Client: Which surface of the target, sorting nexin-3, does this minibinder cover?

Consultant: It lies along an exposed strand, the helix and loop leading into it, and the end of a later helix. All the structures and binding effects here come from computation, not measurement.

Client: Here is the target sequence: MEASPKKPEALQRPDIKQQSFAEIYGVPENFLEIEVRSPQTHGIARKMYTDYEIVCRTNIPVFKLKSSVVRRRYSDFECFREILERESTRVSIPSLPGKVFTNRFSDEVIEARREGLEKFLQTVAGHPLLQTGSKVLCAFIQDPQWDKNQWI

And the starting binder: DIKEEIKAIIEEYVKSPKAREYFEKLLEEHEPESFELDPDGWLTIWFESGKIYIFDLEKLKEQ

Here is the predicted structure of the unmutated complex.
């Protein structure tokens, strides 16, 4: 008597009524674009740190903003990864680029971190189980008022 | 080999010639780095450019 449920009707991937090229082919596009760019080093001496710009463009409704720009430093990514790993029991969360304690303001370290952090975000943000299962994901990527103490 | 795996998935789910042409063009214009197909038929493709596309293959199957 019970018809097999094929898919939850309440959970649909994004509405893309504002169609472009994909409408001609009958294929709705759902996209996510994430960049980590524009390193900036702040402060002096012991208070020096580098942050990076996270740029997100998407039509996926899980992400609250179609376009966003925030800045995050390496320790913010560390906190984010820890929270994400605790929220996700079924997805293996990739490693961050390694910690560096010496020469951490060299161009080489800054660029290596930029690239590694970018890959990290692209992997986790694109993962469907994290999109639906993680509350911290969208906040970290888009919320300019991010405060890691609110997530611990 | 990633392109060929994606093409095989598309061939299984997508019957519309126009929709198949879309994916052929997408894969010609962009180099895929990885992909994942979940049990509900949602295909995610991570491209080397950093762009991520997500498709409801079960919905496309109905075309």
């Amino acid at each position: 008597m019970e018809a097999s449920p094929k898919k939850p009707e309440a959970l649909q991937r994004p509405d893309i009524k504002q169609q472009s090229f994909a409408e001609i082919y009958g294929v709705p596009e759902n996209f996510l674009e994430i960049e980590v760019r524009s390193p900036q080093t702040h402060g002096i001496a012991r208070k020096m740190y580098t942050d990076y710009e996270i740029v997100c463009r998407t039509n996926i409704p899980v992400f609250k903003l179609k376009s966003s720009v925030v800045r995050r430093r390496y320790s913010d990514f560390e906190c984010f990864r820890e929270i994400l790993e605790r929220e996700s029991t079924r997805v293996s969360i990739p490693s961050l680029p390694g910690k560096v304690f010496t020469n951490r303001f060299s161009d080489e370290v800054i660029e290596a971190r930029r690239e590694g952090l970018e890959k990290f975000l692209q992997t986790v943000a694109g993962h469907p189980l994290l999109q639906t299962g993680s509350k911290v994901l969208c906040a970290f990527i888009q919320d300019p008022q991010w405060d890691k103490n609110q997530w611990i | 080999d990633i392109k060929e795996e994606i093409k095989a998935i598309i061939e299984e789910y997508v019957k519309s010639p126009k929709a198949r042409e879309y994916f052929e063009k997408l894969l010609e214009e962009h180099e895929p780095e990885s992909f994942e197909l979940d049990p509900d038929g949602w295909l995610t493709i991570w491209f080397e450019s950093g762009k991520i596309y997500i498709f409801d293959l079960e919905k496309l199957k109905e075309q």

What happens on changing the binder's Tyr22 to Val?

Consultant: The modelled interaction gets much weaker. From the binder's second helix, Tyr22 rests against the target's Phe21, Tyr25 and Val27 and hydrogen-bonds to its Glu29. Valine is probably too short to span that patch, and no reliable pose emerges.

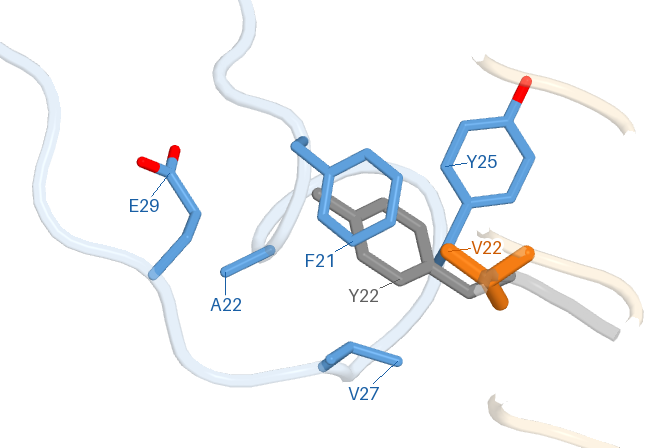
Tyr22 to Val near target Phe21, Tyr25, Val27 and Glu29, with the old side chain gray, the new one orange and target residues blue. These views use one predicted model apiece and draw its polar contacts as dashes; the discussion ignores those that don't recur across predictions.

Client: What about Ile52 to Phe?

Consultant: It is predicted to be very harmful. Ile52, on the binder's third strand, pairs its backbone with target Leu32 and fits its side chain against Leu32, Gln122 and Gly126. A ring may not suit that space, though the variant's placement is uncertain.

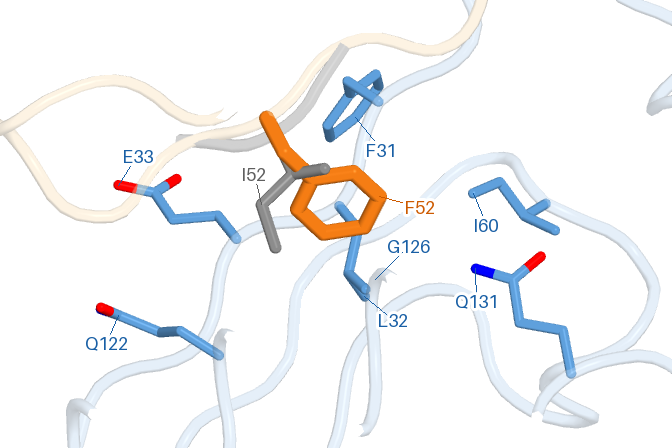
Ile52 to Phe, laid onto the earlier pose, near target Leu32, Gln122 and Gly126.

Client: And Tyr22 to Glu with Ile54 to Val?

Consultant: That candidate is far less likely to bind, by the model, and has no dependable pose. Glutamate replaces the ring with a charge that could repel target Glu29. Valine shortens a third-strand residue that touches target Ile60 and pairs with Asn30. Their effects cannot be separated.

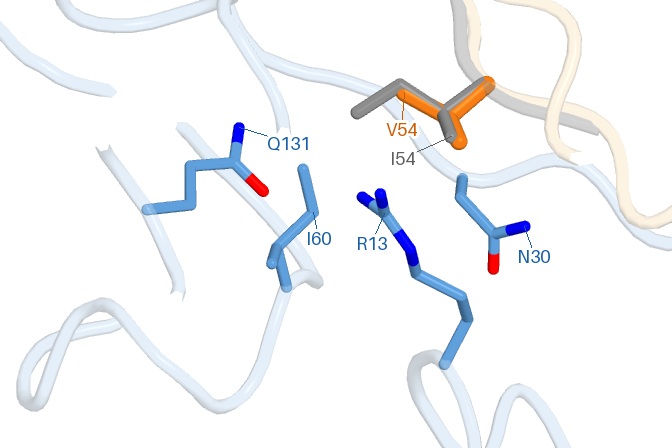
Ile54 to Val, laid onto the earlier pose, near target Asn30, Ile60 and Gln131.

Client: How do Ala19 to Ile and Trp42 to Leu fare together?

Consultant: Predicted binding is about the same. Ile19, in the second helix, reaches target Val27, which alanine only grazes. Position 42, on the second strand, is marginal with either residue. Other contacts come and go, including the loss of binder Phe23's contact with Val27, so gains may offset losses. The starting design remains the template.

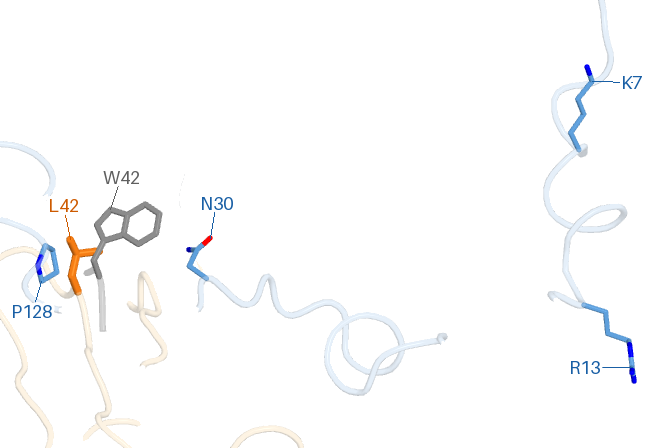
Trp42 to Leu near target Lys7, Asn30 and Pro128.

Client: What does Tyr22 to Phe do?

Consultant: It is inferior by the score. The ring stays, but the hydroxyl that bonds to target Glu29 goes. That may matter in this template, although the pose is too uncertain to confirm it.

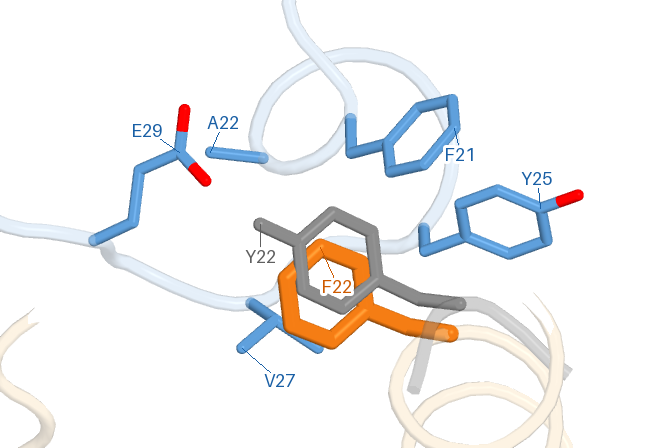
Tyr22 to Phe near target Phe21, Tyr25, Val27 and Glu29.

Client: And Ile54 to Gln?

Consultant: This one is predicted to bind more tightly. Glutamine keeps the backbone pairing with target Asn30, while giving up another hydrogen bond to it and the contact with Ile60. It gains hydrogen bonds to the target's Gln131 and Gly126 backbone, polar partners that an isoleucine side chain cannot satisfy. This becomes the template.

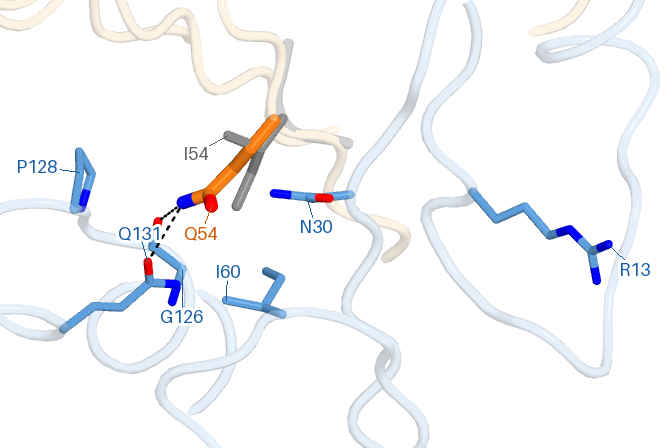
Ile54 to Gln near target Asn30, Ile60, Gly126 and Gln131.

Client: Next door, what about Phe55 to Ile?

Consultant: The modelled interaction weakens. Phe55 lies against Val27 and Glu29 in the target's loop, whereas isoleucine only brushes them. The ring's reach seems to count for more than hydrophobicity alone.

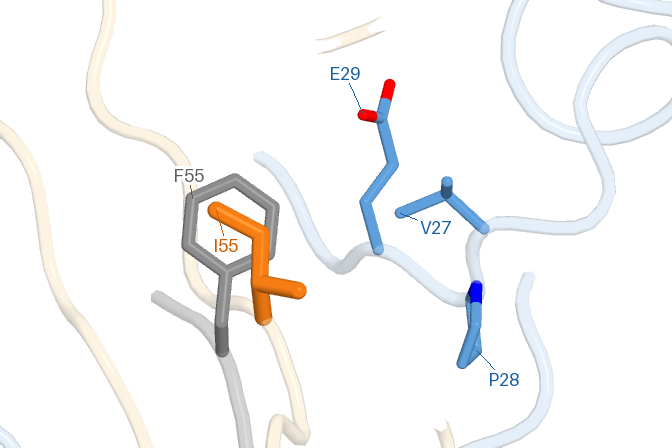
Phe55 to Ile near target Val27, Pro28 and Glu29.

Client: What does Tyr22 to Phe do with Gln54 in place?

Consultant: Here it is predicted to be harmless, with no gain either. The ring still meets target Phe21, Tyr25 and Val27, while the Glu29 bond disappears, as does binder Gln63's bond to target Gly26. Perhaps Gln54 makes the hydroxyl easier to spare. The template keeps tyrosine.

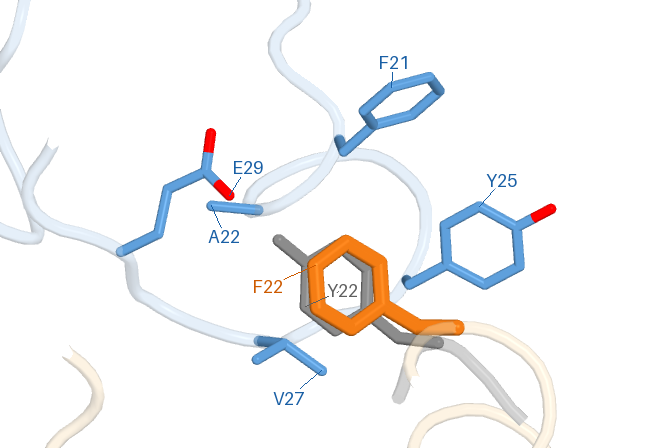
Tyr22 to Phe against target Phe21, Tyr25, Val27 and Glu29.

Client: How about Tyr53 to Lys?

Consultant: The modelled interaction gets much stronger. Tyr53, on the third strand, leans on target Glu29 and Phe31. Lysine still lies along Glu29 and adds a salt bridge to it. That charge pairing probably outweighs losing both the Phe31 contact and binder Gln54's bond to Gly126. Lys53 joins the template.

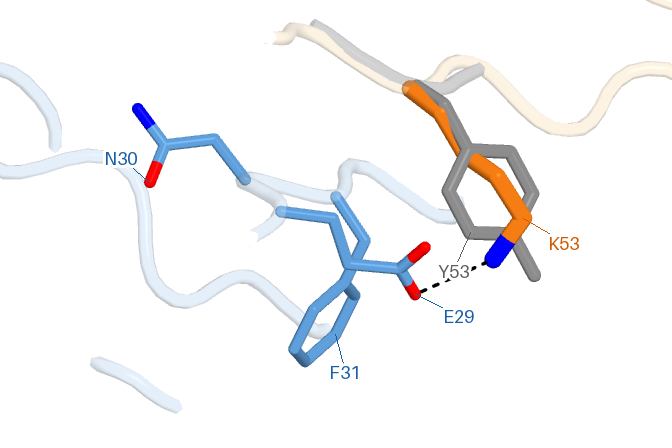
Tyr53 to Lys near target Glu29, Asn30 and Phe31.

Client: And Ile52 to Thr?

Consultant: It is far inferior by the score. The backbone still pairs with target Leu32, but the smaller, more polar side chain loses its contacts with Leu32, Gln122 and Gly126. Binder Gln54 regains its Gly126 bond, which apparently cannot make up for the lost packing.

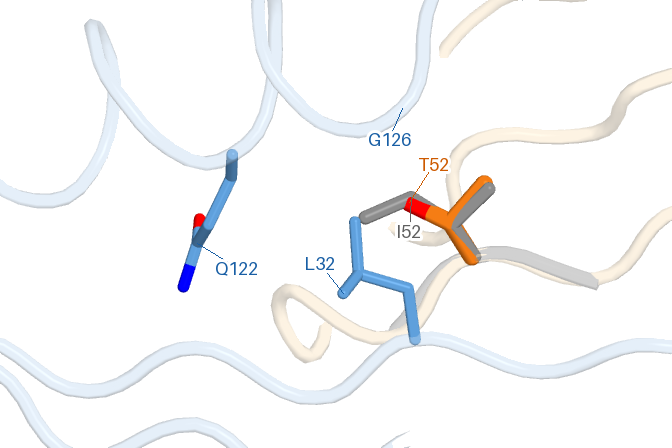
Ile52 to Thr near target Leu32, Gln122 and Gly126.

Client: What if Tyr22 to Phe comes with Ile52 to Asn?

Consultant: The pair is predicted to bind much more weakly. Phe22 keeps its hydrophobic patch and adds target Ala22, but lacks the Glu29 bond. Asn52 touches and hydrogen-bonds to target Gly126, yet its side chain leaves Leu32 and Gln122. Since Phe22 is tolerated alongside Gln54, asparagine is the likelier cause, though it is not tested alone.

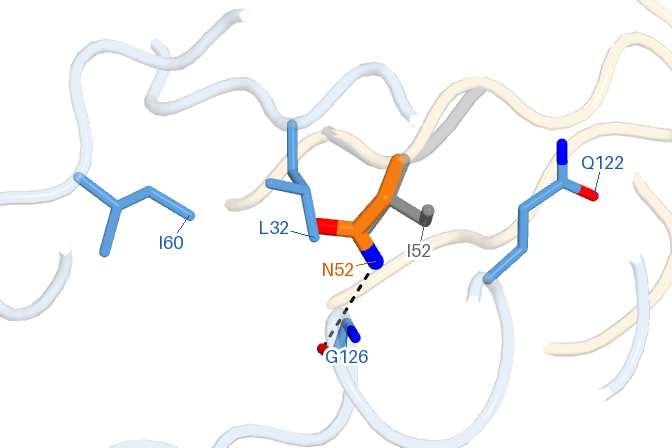
Ile52 to Asn near target Leu32, Gln122 and Gly126.

Client: What about Lys3 to Glu?

Consultant: The model sees essentially no change. Neither residue, on the binder's first helix, makes lasting contact with the target, which probably explains why reversing the charge matters so little. Lys3 stays.

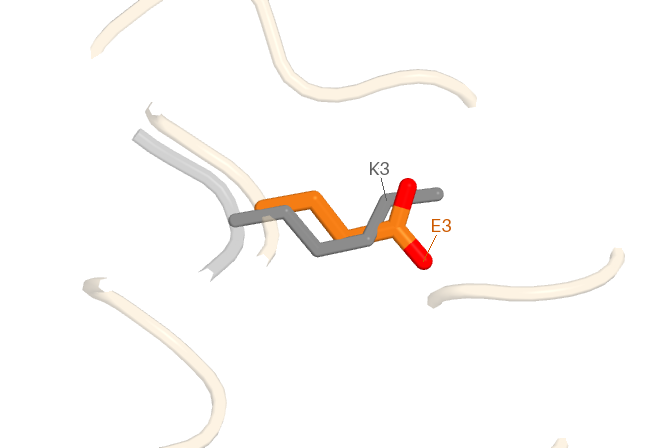
Lys3 to Glu, with no target residue close enough to be drawn.

Client: And Ile52 to Tyr with Leu60 to Phe?

Consultant: Binding becomes far less likely, by the model, and the binder sits differently. Tyr52 touches target Gln122 and hydrogen-bonds to the Leu32 backbone, but the backbone pairing there is gone. In the third helix, Phe60 loses leucine's contact with target Val27. Either larger side chain could be behind the shift.

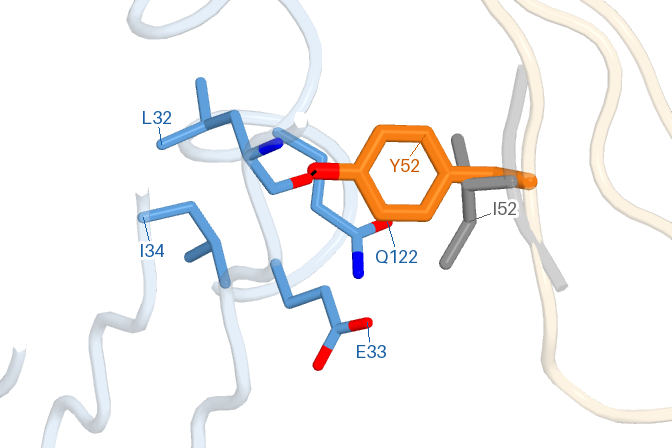
Ile52 to Tyr, with the old binder laid onto the new pose, near target Leu32 and Gln122.

Client: What comes of Phe55 to Tyr?

Consultant: It is predicted to be helpful. The ring keeps its place against target Val27 and Glu29, and the residue gains a hydrogen bond to Glu29. A hydroxyl suits a carboxylate neighbour, and here it seems to cost no packing. Tyr55 is carried forward.

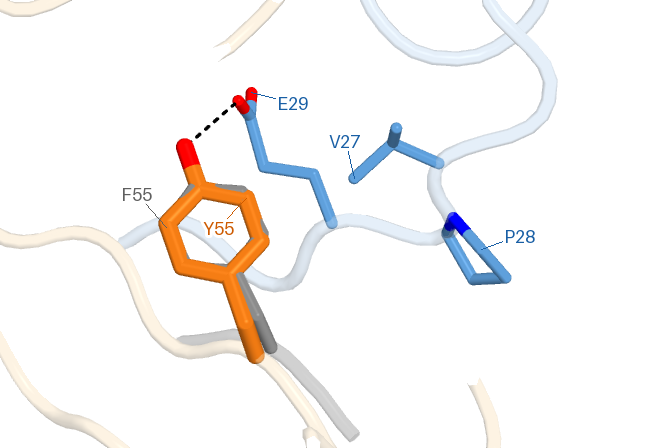
Phe55 to Tyr near target Val27, Pro28 and Glu29.

Client: How about Glu36 to Tyr with Asp38 to Thr?

Consultant: Together they are superior by the score. On the first strand, Glu36 only skims target His127, and Asp38 has no lasting partner. Tyr36 covers His127, Pro128 and Leu129, and Thr38 meets Pro128, although binder Thr44 loses touch with that proline and binder Lys51 sits less snugly against target Glu33. Uncharged side chains plausibly suit this largely nonpolar patch, but neither edit can be credited alone. Both enter the template.

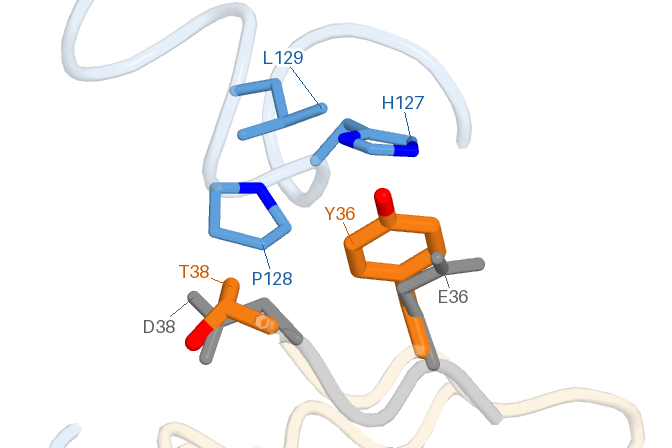
Glu36 to Tyr and Asp38 to Thr near target His127, Pro128 and Leu129.

Client: What does Ile52 to Phe do in this template?

Consultant: Predicted binding is again much weaker. The ring finds target Leu32, Ile60, Ala125 and Gly126, but the Gln122 contact and backbone pairing with Leu32 are lost, along with binder Lys51's salt bridge to target Glu33. The extra bulk seems to push the strands apart.

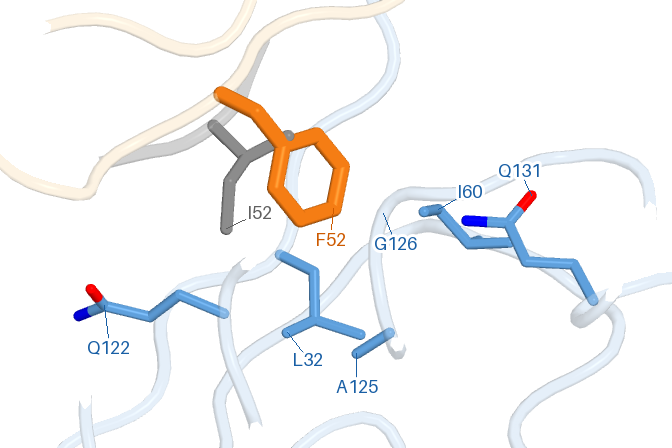
Ile52 to Phe near target Leu32, Ile60, Ala125 and Gly126.

Client: And the binder's Glu33 to Ser?

Consultant: The modelled interaction holds about steady. Serine drops the salt bridge from the first strand to target Lys119 and gains no partner, so that bridge appears to contribute little. The template keeps glutamate.

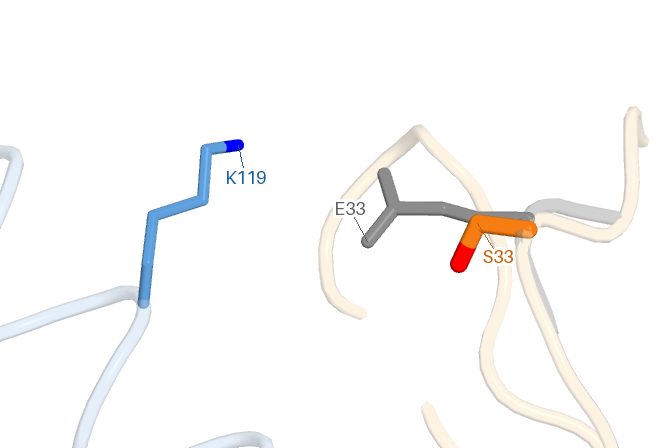
Binder Glu33 to Ser near target Lys119.

Client: Which design comes out best overall?

Consultant: The one carrying Tyr36, Thr38, Lys53, Gln54 and Tyr55. It is predicted to bind far more tightly than the start, and its interface is modelled with confidence.

Its sequence is: DIKEEIKAIIEEYVKSPKAREYFEKLLEEHEPESFYLTPDGWLTIWFESGKIKQYDLEKLKEQ

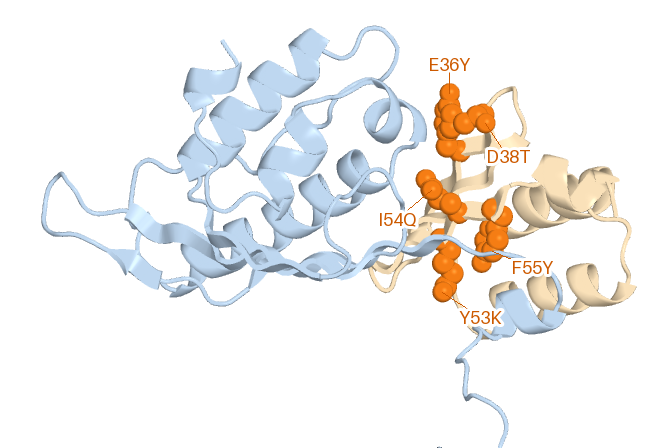
The whole final complex, with the target pale blue, the binder pale orange and side chains that differ from the start as orange spheres.

Client: So what does this target want from a binder?

Consultant: The predictions favor a strand that pairs with target Asn30 and Leu32, with isoleucine at binder position 52 filling the space beside Leu32 and Gln122. At 54 they favor glutamine reaching target Gln131. The target's Glu29 rewards a positive charge at 53 and a hydroxyl-bearing ring at 55.

On one flank they favor an aromatic ring at 22 over target Phe21, Tyr25 and Val27, with tyrosine the safer choice. On the other, they favor Tyr36 and Thr38 together against target His127 to Leu129. Binder Trp46 also lies against the neighbouring helix, though no edit tests it.

They argue against aromatic or small polar residues at 52, and against replacing the rings at 22 and 55 with short branched side chains. The charges at binder positions 3 and 33 seem to matter little.